# A nanobody against a bacterial DUF4258 protein

An aspartate on one of the target's helices lay within reach of all three binding loops of our starting nanobody. The target was a bacterial DUF4258 domain-containing protein, possibly a single domain of it. Everything said here about structure and binding came from computed models, not from measurement.

Target sequence: MPILSLKSARSKIREILQGGHSTVFPTVHCKERMIERNVQMDDLLHLLFWGTVEHGQELDDKAQNIFRVTGGDIEGEPLIVVVQIVIEDNRLNCISVF

Starting nanobody: DVQLQESGGGSVQAGGSLTLSCTASGLDARFYRMGWYRQAPGKERELIATIYYNGMIMYKDSVQGRFIITRDNTGDNTKSTVTLQMNRLKPEDTAVYYCNTRNWRTGVRTWGQGTRVTVSS

Co-folded model of the target and the binder:
């Protein structure tokens, strides 16, 4: 799997969001966090589209194309998502929200 | 400028089925969540089913397994039609059902005028 730069990750996320059938998959943990934070899928999509992409905190995060996307929800409240970009599946796995 | 055309609804005996339909136009379907809310007499409007362009679906627990939402987008993405198949209807399902869209890039929402569904015992 190719390792994406931050610039390529930013572009790839938007490309994936515009796809029809293989885009965004929150994990069980992410869904639980979204409920706790009152975060809806619309907020997650908004953040992924507009947010700033940063590397994850650990070296193995870079090898797996795991990134932090920081910005706001639709209402403008602060939101962060940890996302894995799975290029071959045209897919975003959302691991957690903060 | 999203325009919504709602159809379906009516009266049915408990255990019966109804189909609601909603066509949204004046949009780019890729950026819109579509769904259904309902409002029973004396109660607050509640979200019961949503569907995204990529086919992701969420249901409220009270309708899970009985209601089926589907979505069909035109090839140019200028129209999106969602259908709510309501099976095994109960008197508790009596409500006005509202089609709703939301642009997840901008947050803008559009509401339908509402479709009455009555379920008799």
């Amino acid at each position: 799997m190719p390792i994406l730069s931050l610039k390529s990750a930013r572009s790839k996320i938007r490309e994936i969001l515009q796809g029809g059938h293989s885009t965004v998959f929150p994990t069980v943990h992410c869904k639980e966090r979204m409920i706790e934070r009152n975060v809806q899928m619309d907020d997650l999509l908004h953040l992924l589209f507009w947010g700033t992409v940063e590397h994850g905190q650990e070296l193995d995060d870079k090898a797996q194309n795991i990134f932090r996307v920081t910005g706001g929800d639709i209402e403008g409240e602060p939101l962060i998502v940890v996302v894995q970009i799975v290029i071959e599946d045209n897919r975003l796995n959302c691991i957690s929200v903060f | 400028d999203v325009q919504l055309q709602e159809s379906g609804g009516g009266s049915v005996q408990a255990g019966g089925s109804l189909t609601l339909s909603c066509t949204a136009s004046g949009l780019d379907a890729r950026f819109y969540r579509m769904g259904w809310y309902r409002q029973a007499p004396g109660k607050e409007r509640e979200l019961i089913a949503t569907i995204y362009y990529n086919g992701m679906i969420m249901y409220k627990d009270s309708v899970q397994g009985r209601f089926i939402i589907t979505r069909d987008n035109t090839g140019d993405n200028t129209k999106s039609t969602v259908t709510l198949q309501m099976n095994r209807l109960k008197p508790e399902d009596t409500a006005v059902y509202y089609c709703n869209t939301r642009n997840w890039r901008t947050g803008v929402r559009t509401w339908g005028q509402g479709t009455r569904v009555t379920v008799s015992s």

Residues were numbered sequentially along each chain, not by an antibody scheme. The aspartate was D42, and the target's helices also presented Q18, M41, L45, H46 and F49. Each variant made a substitution in the nanobody and was compared with the template, the best design up to that point.

## Y53T

We began in CDR2, where Y53 lay against the target's G19 and G20. With threonine there, the nanobody was predicted to bind better, and Y53T became the template.

T53 only grazed the target's H21, S22 and L45, but hydrogen bonds appeared elsewhere: from the binder's R30 and N54 to the backbones of Q18 and V24, and from its R33 to Q40. The binder's Y52 lost its hydrogen bond to D42 and its contact with L45. Removing the bulky ring probably let the loops settle differently.

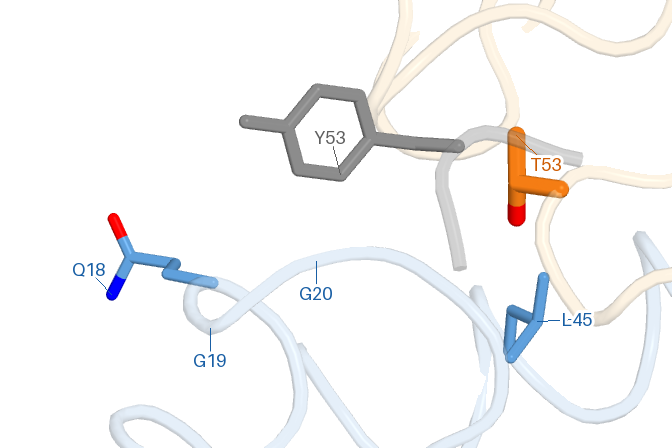
Y53T near the target's Q18, G19, G20 and L45, with the old side chain gray, the new one orange and target residues blue. Here and below, any dashes link polar atoms that lie close in one sampled model; the description keeps to bonds found in a majority of the models.

## M56F

Further along CDR2, M56 touched the target's K31 and M41. Phenylalanine brought a predicted loss, so methionine stayed. The ring kept both partners and reached P26, but may have fitted less comfortably than a flexible chain.

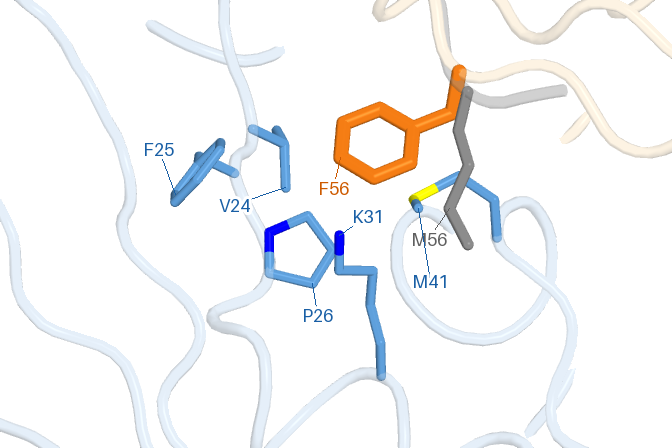
M56F beside the target's V24, F25, P26, K31 and M41.

## W104I

In CDR3, W104 rested on the target's L17, D42, L45 and F49, while its backbone hydrogen-bonded to H46. The isoleucine variant was far less likely to bind, by the model, and was dropped. No reliable pose emerged. Isoleucine, though hydrophobic, presumably could not cover the patch that the broad indole had spanned.

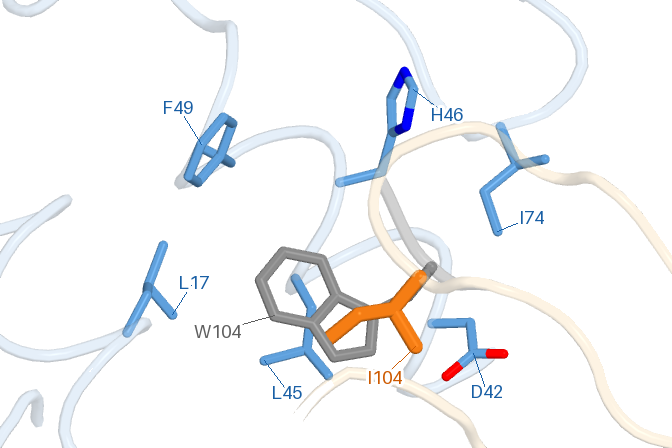
W104I, laid onto the earlier pose, among the target's L17, D42, L45, H46, F49 and I74.

## R33T

R33 in CDR1 formed a salt bridge with the target's D42 and a hydrogen bond with Q40. Threonine gave a predicted gain and joined T53 in the template. T33 sat against D42 and hydrogen-bonded to it. A short hydroxyl side chain perhaps satisfied the carboxylate with less crowding than a long arginine.

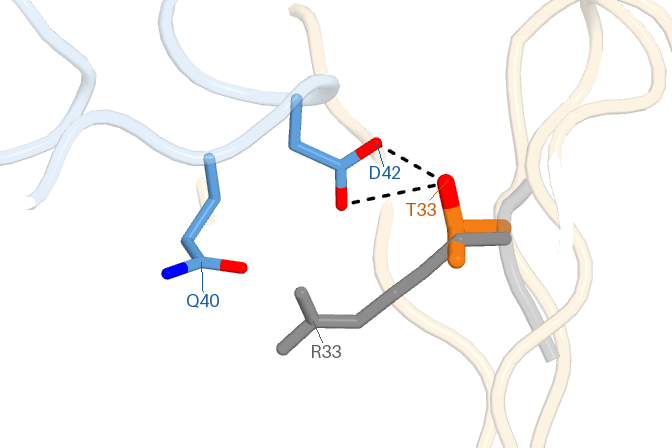
R33T with the target's Q40 and D42.

## N54P

Back in CDR2, N54 hydrogen-bonded to the backbone of the target's V24 and touched M41. The proline variant was expected to be a weaker binder and was not kept.

P54 merely brushed S22, and the pose moved. The binder's T33 and T50 now met M41, while its Y52 traded Q40, M41 and D42 for L45. Proline cannot donate a hydrogen bond, and its ring may also have reshaped the loop.

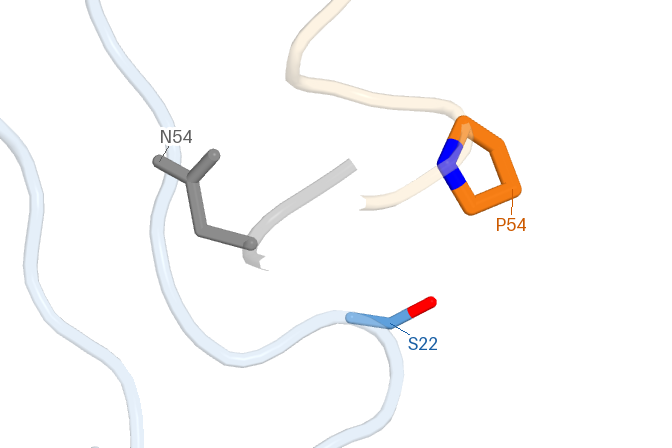
N54P near the target's S22, with the old binder laid onto the new pose.

## R30N

R30 in CDR1 lay along the target's Q18 and hydrogen-bonded to its backbone. Asparagine caused a large predicted loss, leaving the template unchanged.

N30 kept that bond but leaned on G19 instead. The binder's residues 52 to 54 gathered on the target's H21, T33 and Y52 no longer packed against D42, and N54 lost its bond to V24. The shorter side chain may have drawn the loops out of position.

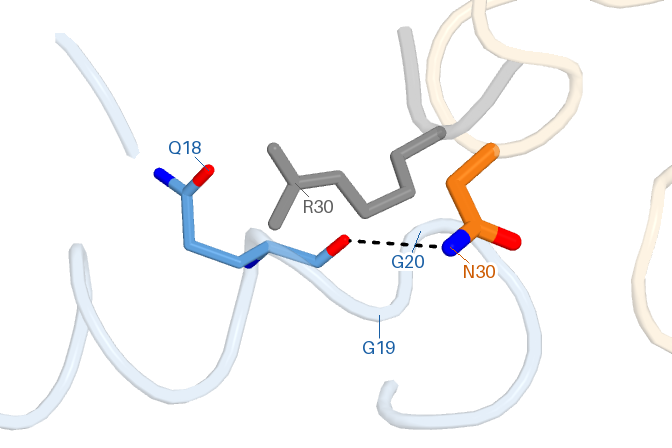
R30N beside the target's Q18, G19 and G20.

## Y52G

In the template's CDR2, Y52 hydrogen-bonded to the target's Q40 and lay over M41 and D42. With glycine, the nanobody was predicted to bind far worse, and tyrosine stayed. The model found no convincing pose, plausibly because both the packing surface and the hydroxyl were gone.

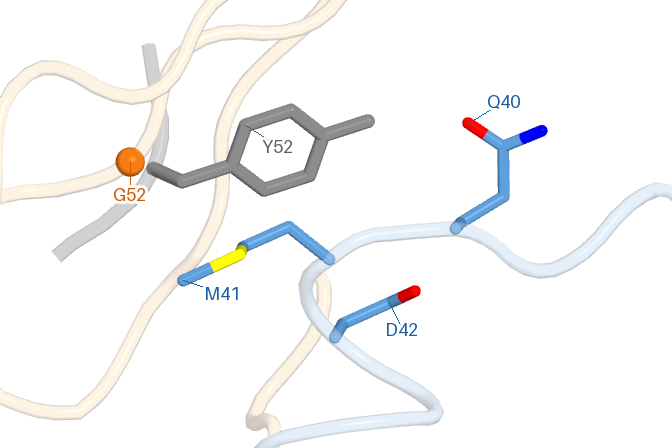
Y52G with the target's Q40, M41 and D42.

## Y52R

Arginine then replaced the same tyrosine, facing the target's Q40, M41 and D42. This variant was expected to be a much weaker binder and was discarded. Again the pose was uncertain. A positive charge near D42 was apparently no replacement for a flat ring.

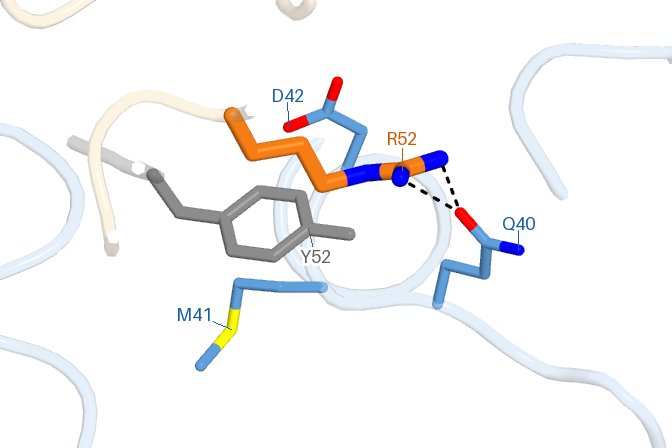
Y52R facing the target's Q40, M41 and D42.

## Y52D

Aspartate offered the opposite charge at that position over Q40, M41 and D42. The predicted loss was large, and the template stood. D52 retained only M41, although the binder's N54 gained a hydrogen bond to the backbone of the target's S22. Repulsion from D42 may have contributed, but the missing ring was common to all three substitutions.

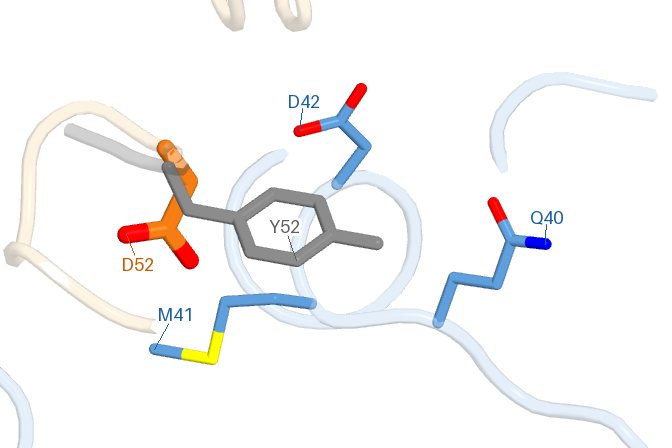
Y52D against the target's Q40, M41 and D42.

## M58Q

M58, at the end of CDR2, only skimmed the target's Q40. The glutamine variant was more likely to bind, by the model, so Q58 was carried forward with T33 and T53. Its touch on Q40 was equally faint, and the contacts did not explain the gain. A polar amide might simply have suited this rim position.

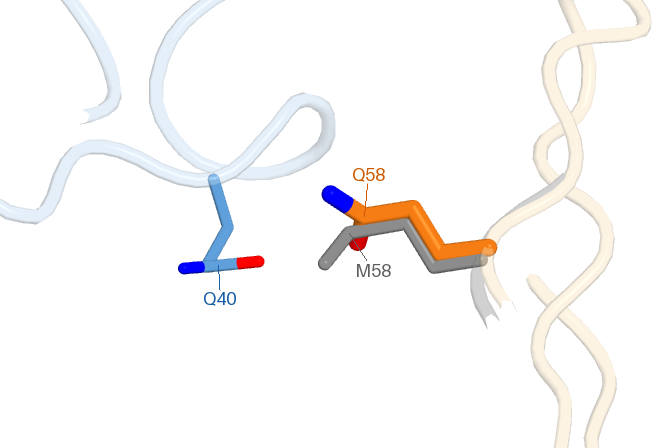
M58Q near the target's Q40.

## G107R

G107 in CDR3 made only glancing contact with the target's I74. Arginine was predicted to bind much worse and was rejected. Yet R107 packed against I74 and hydrogen-bonded to its backbone, and the binder's R105 gained packing with the target's W50. Those contacts did not account for the loss; the loop may have needed glycine's small size or flexibility.

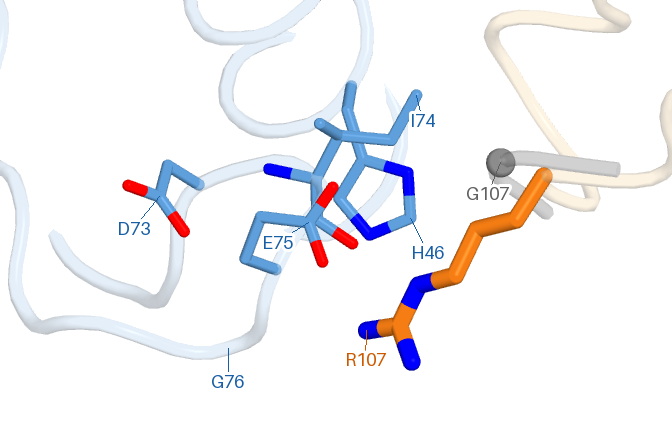
G107R near the target's H46, D73, I74, E75 and G76.

## G55A

G55 in CDR2 had no consistent partner on the target. Adding a methyl group produced a predicted loss, so glycine remained. A55 found no regular partner either, which suggested an effect on the loop itself, since glycine allows backbone angles that other residues resist.

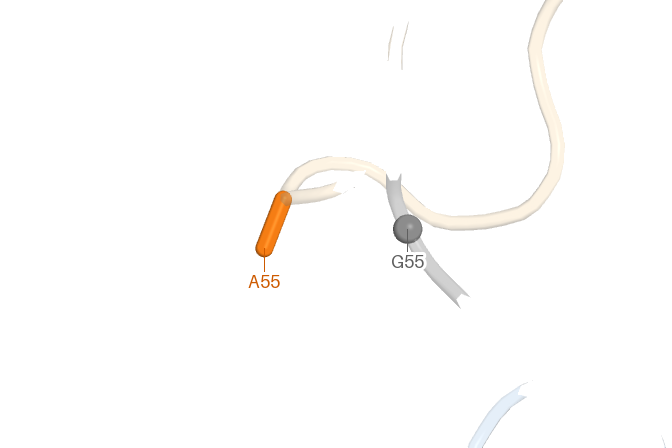
G55A, with the old binder laid onto the new pose and no target residue close enough to draw.

## T33R

Next, T33 in CDR1, hydrogen-bonded to the target's D42, reverted to arginine. The variant was far less likely to bind, by the model, and threonine was retained. R33 restored the salt bridge with D42. As in the earlier comparison, a compact fit seemed to matter more here than paired charges.

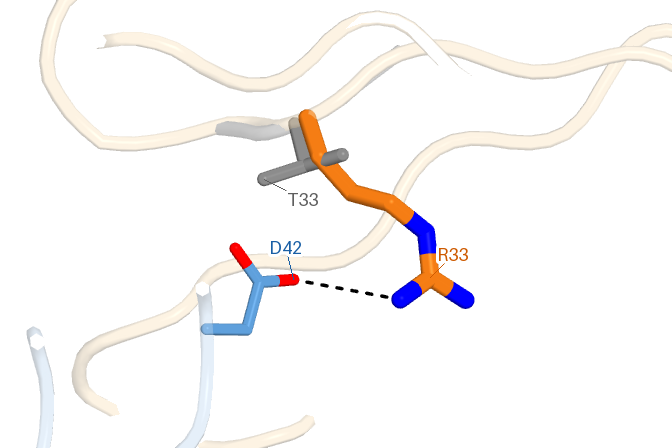
T33R with the target's D42.

## T53N

T53 in CDR2 lightly touched the target's H21 and L45. Asparagine led to a large predicted loss and was not adopted.

N53 packed on H21 with a backbone hydrogen bond, and the binder's T33, Y52 and N54 also engaged that histidine. Meanwhile R30 lost its packing on Q18, T33 its packing on D42, and N54 its bond to V24. As with R30N, contacts around H21 appeared to displace more useful ones.

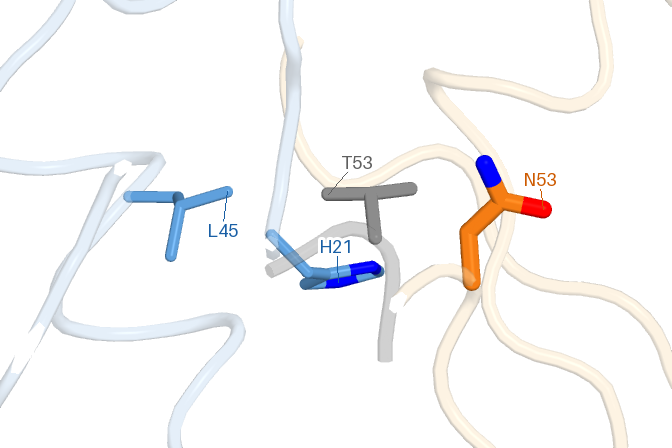
T53N beside the target's H21 and L45.

## Y52D with Q58

Aspartate again replaced Y52, the partner of the target's Q40, M41 and D42, now in the template carrying Q58. It was expected to be a far weaker binder, and tyrosine stayed.

D52 scarcely reached M41 and D42. The binder's Q58 hydrogen-bonded to Q40, while N54 left M41 for S22 and the backbone of T23. These polar contacts seemingly could not compensate for the ring.

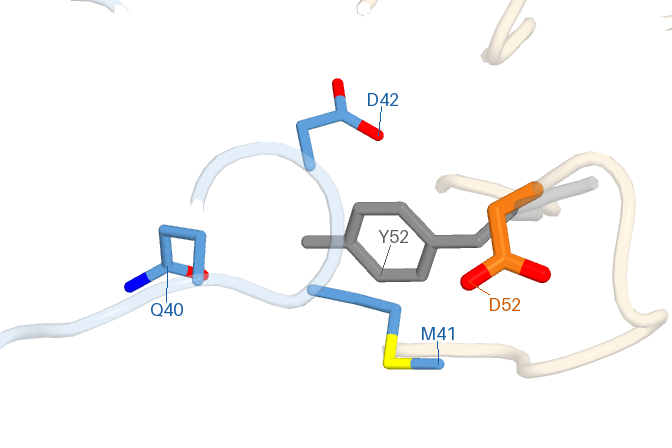
Y52D in the Q58 template, with the target's Q40, M41 and D42.

## F31I

F31 in CDR1 rested against the target's Q18. With isoleucine, the design was predicted to bind worse, so phenylalanine was kept. I31 had no lasting contact, although the binder's R30 picked up G20. The branched chain probably lacked the ring's reach.

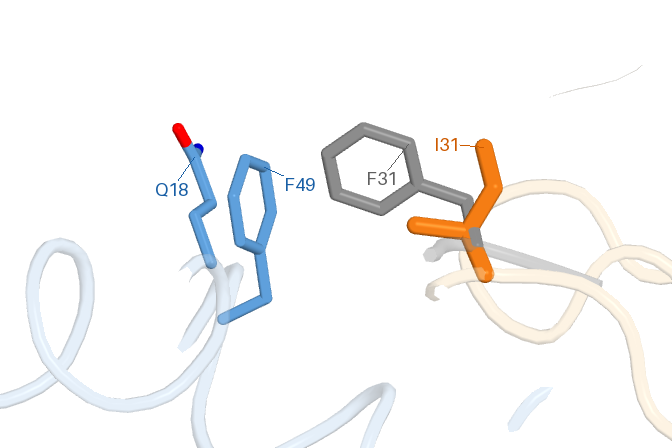
F31I near the target's Q18 and F49.

## G55T

Threonine was tried in place of G55, the CDR2 glycine without a steady partner. The result was a predicted loss, and the template held.

T55 reached the target's F25, and the pose shifted. The binder's R30, Y52 and T53 gained G20, L45 and S22 respectively, but Y52 let go of Q40 and D42, and N54 of V24. Like alanine, threonine may have disturbed a turn that suited glycine.

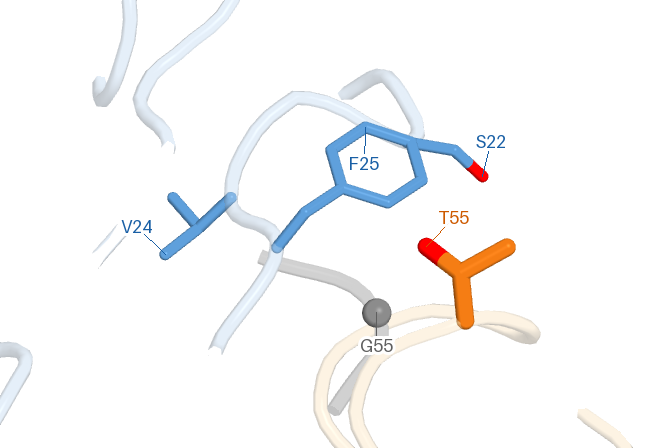
G55T near the target's S22, V24 and F25, with the old binder laid onto the new pose.

## The best design and what the target wanted

The best design was R33T/Y53T/M58Q. It was predicted to bind far better than the starting nanobody, with a confidently modelled interface.

Final sequence: DVQLQESGGGSVQAGGSLTLSCTASGLDARFYTMGWYRQAPGKERELIATIYTNGMIQYKDSVQGRFIITRDNTGDNTKSTVTLQMNRLKPEDTAVYYCNTRNWRTGVRTWGQGTRVTVSS

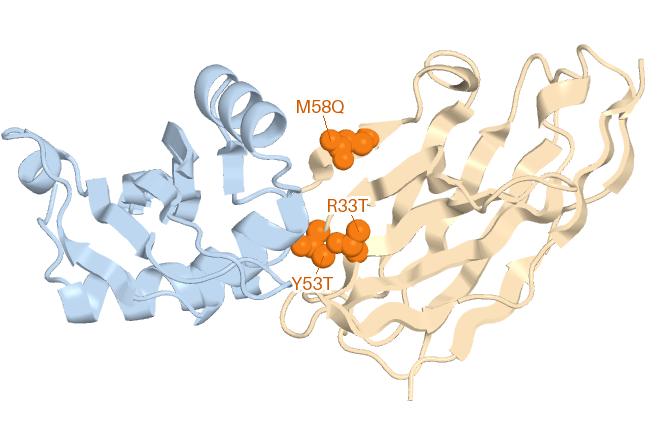
The final complex, with the target pale blue, the binder pale orange and side chains that differ from the start as orange spheres.

The predictions favored large aromatics at the binder's core: W104 over the target's L17, D42, L45 and F49, and Y52 over M41 and D42, bonded to Q40. D42 was better served by the small hydroxyl of T33 than by a salt bridge. Around that core, they favored long R30 and aromatic F31 against the target's Q18, N54 bonded to the backbone of V24, and flexible M56 on P26, K31 and M41. The binder's R102 paired with E75, and its R105 backbone bonded to H46 and W50, though neither position was varied.

At the margins, the models preferred compact threonine at binder position 53, polar glutamine at 58, and glycine at 55 and 107. They argued against giving up the aromatic rings, adding side chains at those glycines, and trading the hold on the target's D42 and V24 for contacts around H21.